Antibody Fv design against a Knr4/Smi1-like domain-containing protein

Target sequence: MWKDYFQGISKDCIFSTPATKDEIDKVESLLNVSLPQEFKEIIFETNGVKESGLGLIWPLERIINENKHYRDGVLEEYYMPFGNLVFFADSGIGDLFAFPVAQDGVCRDDVFVWNHINDSRMWVAPSVTTYAEWWLNGNLEI

Starting Fv, with heavy (HC) and light (LC) chains each numbered sequentially: VH: EVQLVESGGGLIQPGGSLRLSCAASGLIIIISAMSWVRQAPGKGLEWVSVLDIVGRTNYAGSVKGRFTISRDNSKNTLYLQMNSLRAEDTAVYYCARIEGLNGGLVWGQGTTVTVSS VL: DIQMTQSPSSLSASVGDRVTITCRASQSRSYLLNWYQQKPGKAPKLLIYAADKLESGVPSRFSGSGSGTDFTLTISSLQPEDFATYYCQQSNGDGTATFGPGTKVDIK

The two are predicted to dock like this:
Amino acid sequence: MWKDYFQGISKDCIFSTPATKDEIDKVESLLNVSLPQEFKEIIFETNGVKESGLGLIWPLERIINENKHYRDGVLEEYYMPFGNLVFFADSGIGDLFAFPVAQDGVCRDDVFVWNHINDSRMWVAPSVTTYAEWWLNGNLEI
Amino acid sequence: EVQLVESGGGLIQPGGSLRLSCAASGLIIIISAMSWVRQAPGKGLEWVSVLDIVGRTNYAGSVKGRFTISRDNSKNTLYLQMNSLRAEDTAVYYCARIEGLNGGLVWGQGTTVTVSS
Amino acid sequence: DIQMTQSPSSLSASVGDRVTITCRASQSRSYLLNWYQQKPGKAPKLLIYAADKLESGVPSRFSGSGSGTDFTLTISSLQPEDFATYYCQQSNGDGTATFGPGTKVDIK
């Protein structure tokens, strides 16, 4: 189902093997968050989605590694803390897409973009699937 | 105001090595996605390499394995290490900062590399 | 990956002329399409970003338009300082960039 949805947006989408429940639970435990349900449904069909070299949706291992990196304190001199975001995709040029993390660690369904030059955190889409559609069709407002 | 000043170009024999530098002011290298772009004499622009703020790199196929992009945050400087140089590497090399989601570039003035016997 | 063409490859024009340069990209990502001006011996200078947005300090005689895969740079009234080569550029999804082959604008 979700693979067909992404193929409908772009024939250049590349998929991976499905993630397991244990792998998703590991990410949620390590980052102390609850990931959006629609995102988890996608990951159960494909652990990440690439399009023309773009990490449209990162595989879980990359999500862990990238979020650990941004949260490790090295960038604190330049940016506000990243604990309120879970990064899940990149733009290919430094800016990252994220789910906002609400009180008690629950991710919201909507998508923000983090601007690496000025540290802005801006709403761009109401869901991960709308983000993917708008980003690949050139309709994402930023 | 952003300024990017490239240096380290010169004449080198094939098979040689050269390191280009790009000194930055008006921006902070550690939080900038940076790129190298080159232009052979009388030719168009060719992307060479990119370095993002977390140290991830990518390279044009023609230079992969021979060129290395890096930075020194304490000197606010970007580098391009060029090894096993070939005649086709002869070009003006530009340092550039990548502007956000647009992917637009803010360019330095360039430094000339000539690979010739 | 993204393939870029430009038309024409060169043109001759007089001061005061309206000049139109086109760029065709293989993929439709208009907010990633940029235009640069390059004068001989100088670095390229960003003119237009996101297909139609004017970079700060660029004269209003420059404009960009287009959607889908076809984009246009227009100079409404050519000035002596506008004789240059113009490039379109699109970012690829992996952090790389692709440039068009360039359009040289010469004095007639």

All structures and binding effects described here were computed, and none has been tested experimentally.

1. The first candidate carried HC Ile31Val + Val54Arg. In the starting design, the initial reference, Ile31 rested on target Tyr78 and Tyr79, and Val54 on target His69 and Tyr70. The candidate was a better predicted binder and became the reference. Val31 kept both tyrosine contacts, while Arg54 kept its predecessor's partners and added a salt bridge to target Glu66 and a hydrogen bond to His69. These polar bonds plausibly helped, although neither substitution was tried alone.

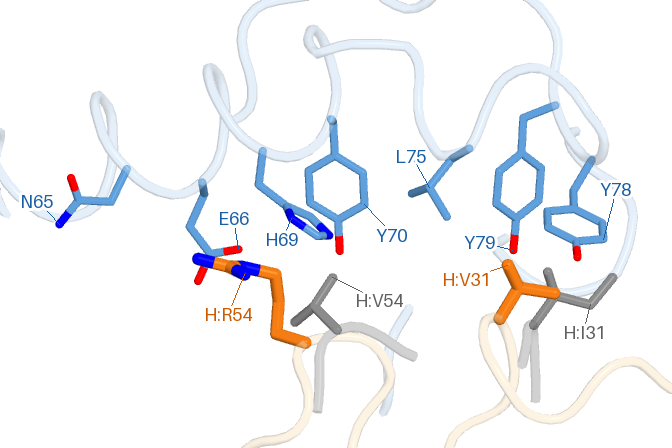
HC Ile31Val + Val54Arg near target Glu66, His69, Tyr70, Tyr78 and Tyr79, with old side chains gray, new ones orange and target residues blue. Only one of the repeated predictions is pictured each time, with dashes for its possible hydrogen bonds; the text follows the consensus of the predictions, so the two can differ.

2. LC Ser91Tyr replaced a CDR-L3 serine that had no consistent contact with the target. The result was a large predicted gain, and the substitution was kept. Tyr91 packed against target Ile93, as HC Leu101 and LC Leu32 now also did. The ring probably completed a hydrophobic cluster around this loop residue, outweighing the contacts HC Leu101 lost with target Phe97 and Val113.

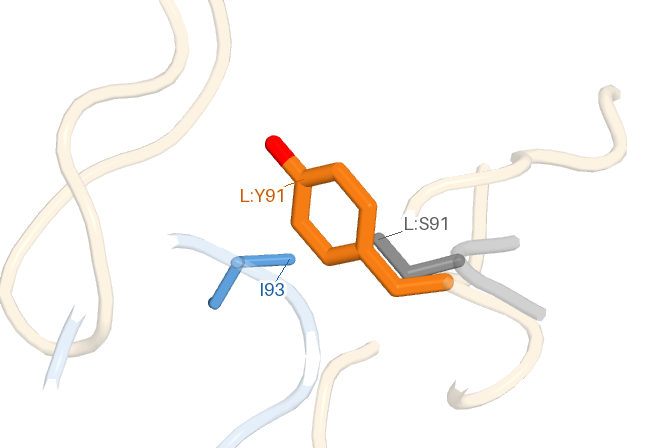
LC Ser91Tyr beside target Ile93.

3. HC Ile30Leu altered a CDR-H1 residue lying against target Tyr78. The candidate ranked level with the reference, which was retained. Leucine made the same contact, suggesting that either aliphatic shape suited this ring.

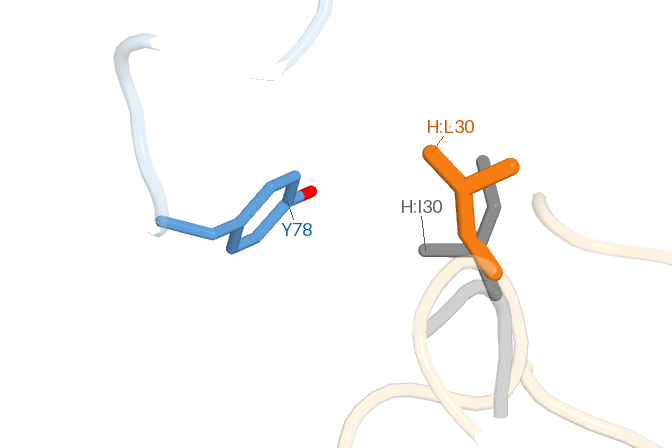
HC Ile30Leu beside target Tyr78.

4. Two basic residues were exchanged in HC Arg97Lys + LC Lys53Arg. HC Arg97 had packed on target Ile117, and LC Lys53 had only grazed target Ile142. The pair underperformed badly in silico and was dropped. Lys97 hardly reached Ile117, Arg53 gained nothing, and both HC Leu101 and LC Leu32 came away from target Ile93. Looser hydrophobic packing may explain why preserving charge was not enough.

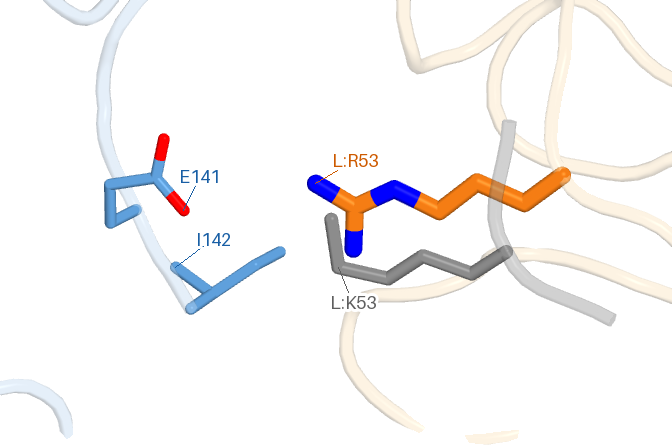
LC Lys53Arg near target Glu141 and Ile142.

5. Next came LC Tyr31Glu + Gly95Lys. Tyr31 had lain against target Trp135 and Gly138, while Gly95 shared a backbone hydrogen bond with target Gly92. By the model, this candidate was much less likely to bind, so the reference stood. Lys95 kept that bond and added a salt bridge to target Asp90, but Glu31 lost Trp135, and HC Leu101 lost target Ser91, Ile93 and Trp135. The new charge pair apparently could not make up for the lost packing.

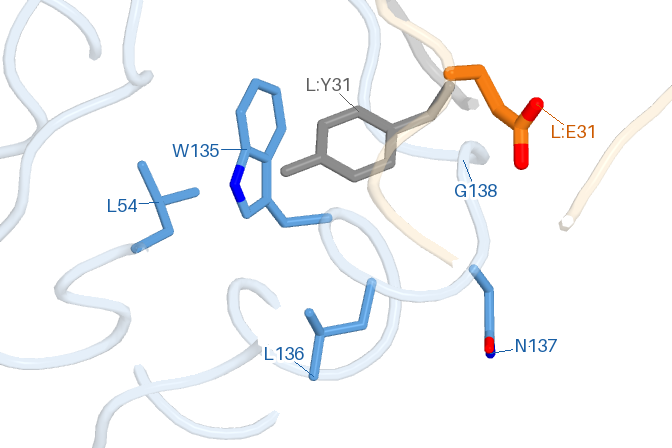
LC Tyr31Glu near target Leu54, Trp135 and Gly138.

6. HC Glu99Leu + Leu101Trp changed CDR-H3. Glu99 had brushed target His116 and Ile117. Leu101 had contacted target Ser91, Ile93, Asp95, Trp135 and Ile142, with a backbone hydrogen bond to Asp95. A large predicted loss ruled the pair out. Trp101 reached the same residues without the hydrogen bond, and Leu99 packed on Ile117 while HC Arg97 lost that contact. Tryptophan may have been too bulky for the site, but the two effects could not be separated.

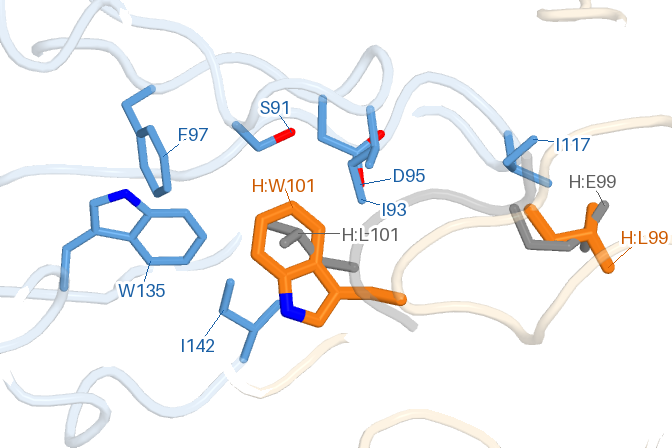
HC Glu99Leu + Leu101Trp among target Ile93, Asp95, Ile117, Trp135 and Ile142.

7. HC Arg54Tyr replaced the CDR-H2 arginine that bonded to target Glu66 and His69 and packed on His69 and Tyr70. It ranked far lower and was discarded. Tyr54 lay against Glu66 and Tyr70 but made neither the salt bridge nor the hydrogen bond. This target helix appeared to favor a positively charged hydrogen-bond donor over aromatic packing.

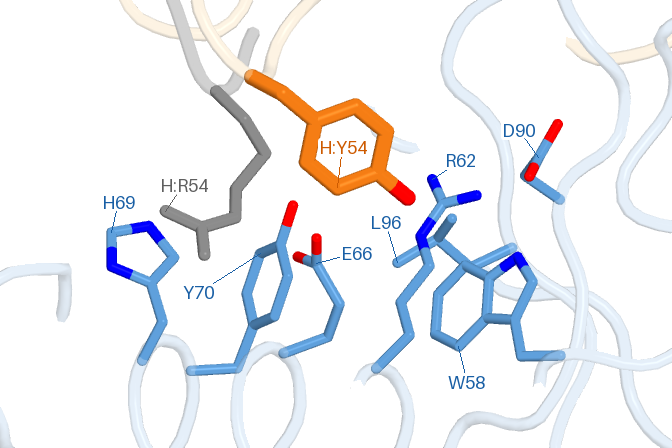
HC Arg54Tyr near target Glu66, His69 and Tyr70.

8. HC Val31Phe enlarged the residue touching target Tyr78 and Tyr79. The candidate was a much poorer predicted binder and was not kept. Phe31 contacted target Leu75 and Tyr78 but left Tyr79, and neighboring HC Ile30 lost Tyr78. The ring probably crowded a spot better suited to a compact side chain.

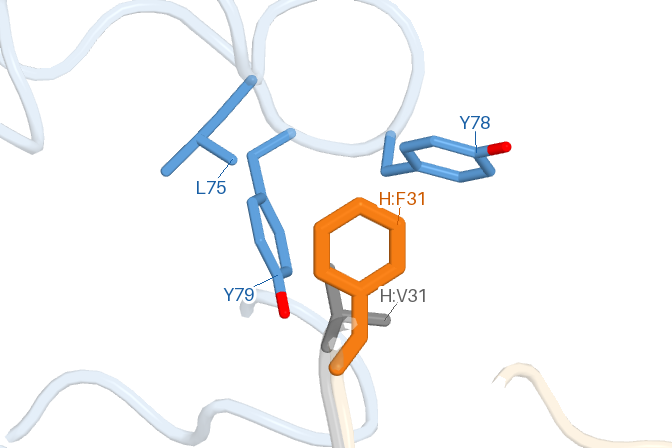
HC Val31Phe near target Leu75, Tyr78 and Tyr79.

9. In HC Ala33Val, the original CDR-H1 alanine had only just reached target His116. The candidate outperformed the reference in silico and replaced it. Val33 lightly touched target Ile93, Gly94 and His116, while HC Arg54 lost its contact with target Tyr70. Valine may have filled a small gap, though such faint contacts do not fully explain the gain.

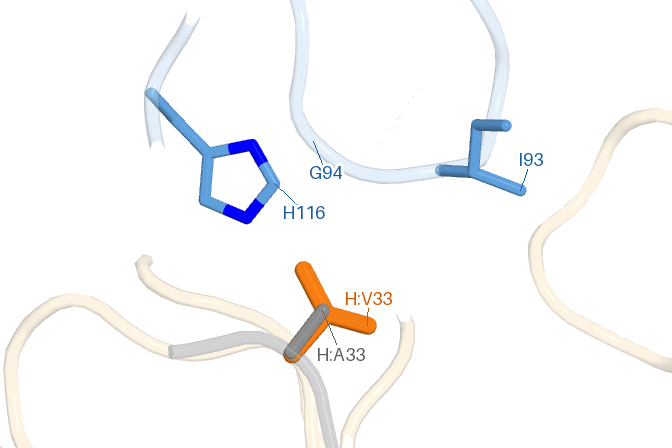
HC Ala33Val near target Ile93, Gly94 and His116.

10. HC Ile28Tyr + LC Asp52Ser combined a position that rested on target Tyr78 with a CDR-L2 position lacking any stable contact. The pair gave a predicted gain and was carried forward. HC Tyr28 stayed on Tyr78, and LC Ser52 remained out of contact. Elsewhere, LC Arg29 regained a salt bridge to target Glu51, LC Lys53 hydrogen-bonded to the backbone of target Ile142, and LC Leu32 left target Trp135. Either ring-to-ring packing or the removal of a negative charge near an acidic target could have contributed.

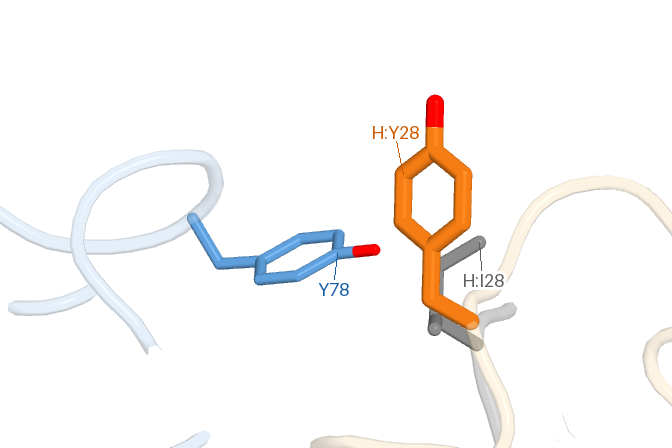
HC Ile28Tyr beside target Tyr78.

11. LC Ser30Tyr changed a CDR-L1 serine that skimmed target Gly138. Predicted binding was essentially unchanged, and the reference stayed. Tyr30 hydrogen-bonded to the side chain and backbone of target Glu51 and packed on Glu51, Leu54, Trp135 and Leu136. The contacts do not explain why this added surface brought no benefit.

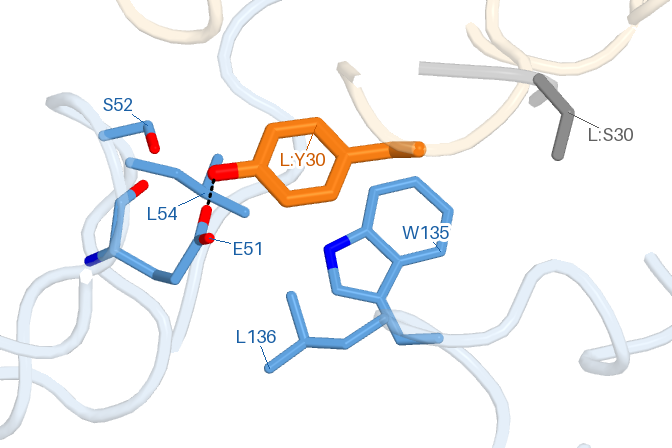
LC Ser30Tyr near target Glu51, Leu54, Trp135 and Leu136, with the old binder laid onto the new pose.

12. HC Ile53Val + Gly100Ala involved an isoleucine packed on target His116 and a glycine in slight contact with target Ile93, Asp95 and His116. This candidate ranked far below the reference and was set aside. Val53 held on to His116, and Ala100 gained packing on target Ile117 and a backbone hydrogen bond to target Asn115. However, HC Leu101 lost target Ser91, Ile93 and Asp95. The added methyl may have shifted CDR-H3, although a cost from Val53 was not excluded.

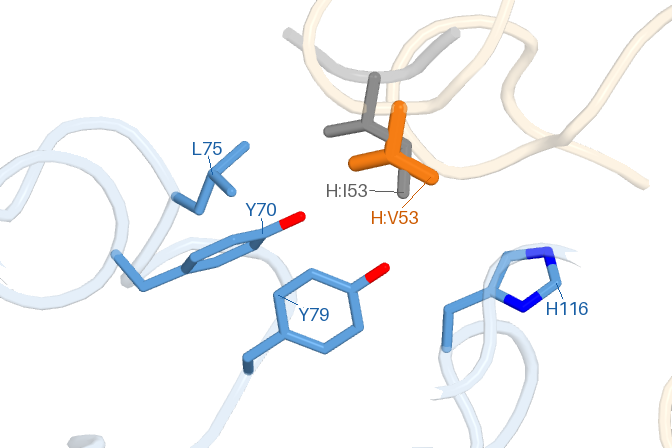
HC Ile53Val near target Tyr70, Tyr79 and His116.

13. HC Ile30Leu returned in HC Ile30Leu + Arg56Trp. Ile30 had touched target Tyr78, and Arg56 had formed a salt bridge with target Glu66 despite lying near the like-charged target Arg62. The predicted loss was large, and neither substitution was kept. Leu30 still met Tyr78, whereas Trp56 found no lasting partner. Since Ile30Leu alone had been neutral on an earlier reference, losing the salt bridge was the likelier cause.

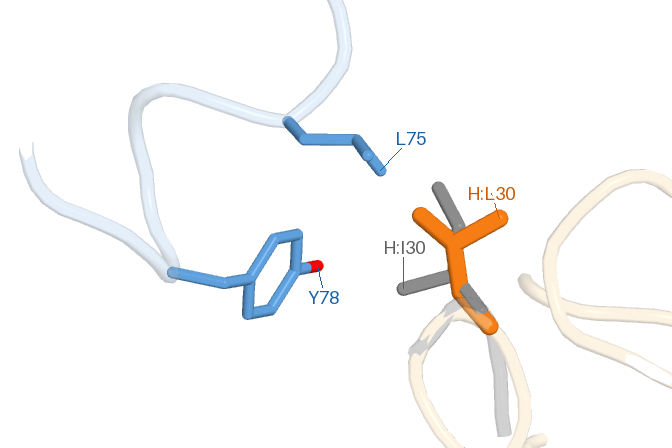
HC Ile30Leu near target Leu75 and Tyr78.

14. In HC Ile30Arg + LC Arg29Asn, the isoleucine had packed on target Tyr78. The arginine had made a salt bridge to target Glu51 and a hydrogen bond to the backbone of target Ser52. The model judged the candidate far less likely to bind, and it was rejected. HC Arg30 kept Tyr78, but LC Asn29 made neither bond. LC Tyr31 also left target Trp135, and LC Lys53 lost its bond to target Ile142. Weaker light-chain anchoring probably contributed, though a cost from HC Arg30 remained possible.

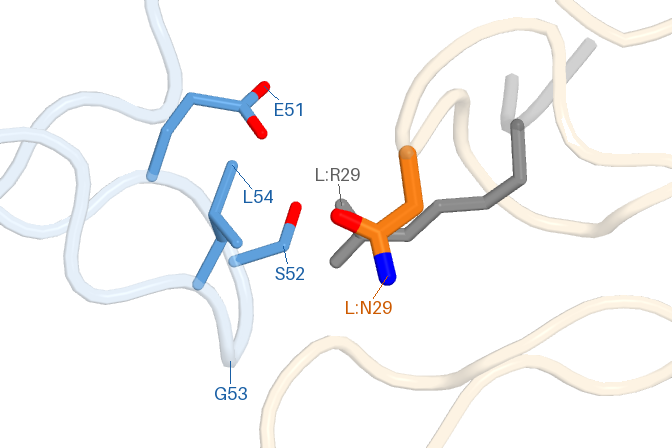
LC Arg29Asn near target Glu51, Ser52 and Leu54.

15. HC Val33Ser + Arg54Asn replaced the valine, by now packed on target His116, and the arginine bonded to target Glu66 and His69. The pair strongly underperformed in silico, leaving the reference in place. Ser33 scarcely touched His116, and Asn54 hydrogen-bonded to His69 and target Tyr70 but offered no salt bridge. Both losses probably mattered, in line with candidates 7 and 9.

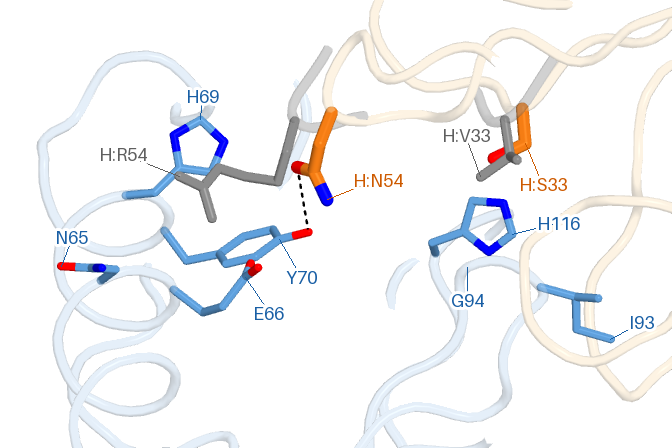
HC Val33Ser + Arg54Asn near target Glu66, His69, Tyr70 and His116.

16. HC Val31Phe was tried on the updated reference, where Val31 still touched target Tyr78 and Tyr79. It was again a much poorer predicted binder and was dropped. This time Phe31 kept both tyrosines and added target Leu75, yet HC Ile30 once more lost Tyr78. Displacement of that neighbor, common to both attempts, thus seemed a better explanation than loss of Tyr79.

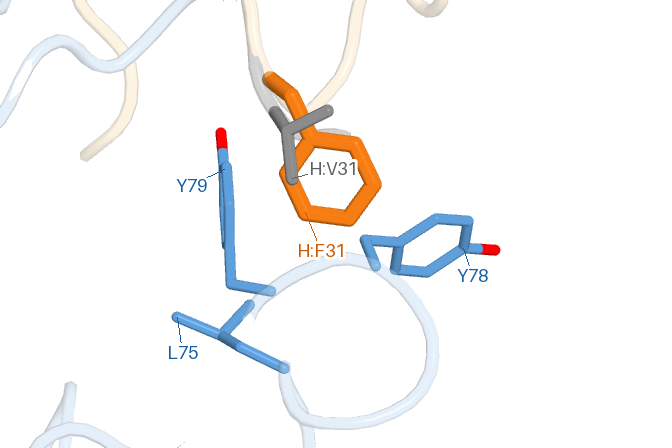
HC Val31Phe beside target Leu75, Tyr78 and Tyr79.

17. HC Val33His + Glu99Trp put rings in place of a valine resting on target His116 and a glutamate at the fringe of target His116 and Ile117. The candidate ranked lower and was not adopted. His33 traded His116 for target Ile93 and Gly94, while Trp99 packed on Ile117. Losing the valine's fit or burying extra bulk could each have been responsible.

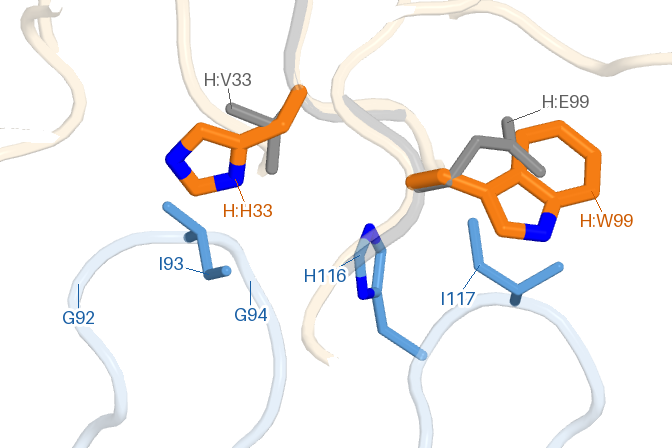
HC Val33His + Glu99Trp near target Ile93, Gly94, His116 and Ile117.

The best design overall was candidate 10, which carried HC Ile28Tyr + Ile31Val + Ala33Val + Val54Arg and LC Asp52Ser + Ser91Tyr. It was a far better predicted binder than the starting Fv, with a confidently modeled interface.

Final sequence: VH: EVQLVESGGGLIQPGGSLRLSCAASGLYIIVSVMSWVRQAPGKGLEWVSVLDIRGRTNYAGSVKGRFTISRDNSKNTLYLQMNSLRAEDTAVYYCARIEGLNGGLVWGQGTTVTVSS VL: DIQMTQSPSSLSASVGDRVTITCRASQSRSYLLNWYQQKPGKAPKLLIYAASKLESGVPSRFSGSGSGTDFTLTISSLQPEDFATYYCQQYNGDGTATFGPGTKVDIK

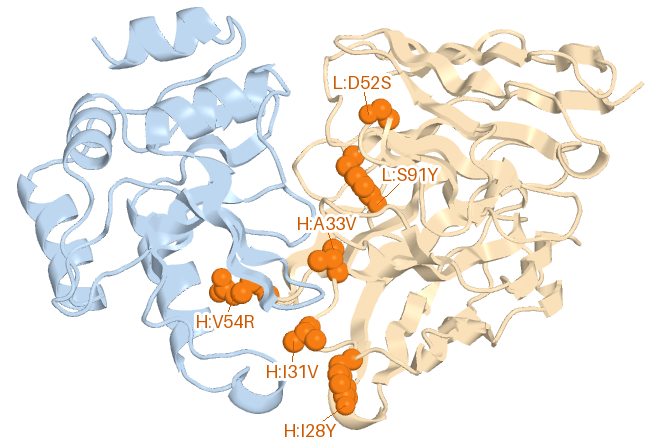
The final complex, with the target pale blue, the binder pale orange and side chains that differ from the start as orange spheres.

The predictions favored hydrophobic cover of target Ile93 by LC Tyr91, HC Ile98 and HC Leu101, with LC Tyr31 against target Trp135. Target Tyr78 and Tyr79 suited an aromatic or aliphatic residue at HC 28, isoleucine or leucine at HC 30, and a compact valine at HC 31. Near target His116 and Ile117, the preferred residues were HC Val33, Ile53 and Arg97. The acidic sites favored arginine, at HC 54 and 56 for target Glu66 and at LC 29 for target Glu51.

The predictions argued against phenylalanine at HC 31 and against neutral replacements for those salt-bridging arginines. They also disfavored enlarging HC 99 to 101, although that evidence, like the evidence for HC 53, 56 and 97 and LC 29 and 31, came only from paired substitutions. Extra contacts did not by themselves improve predicted binding, and every candidate that pulled HC Leu101 off target Ile93 ranked far lower.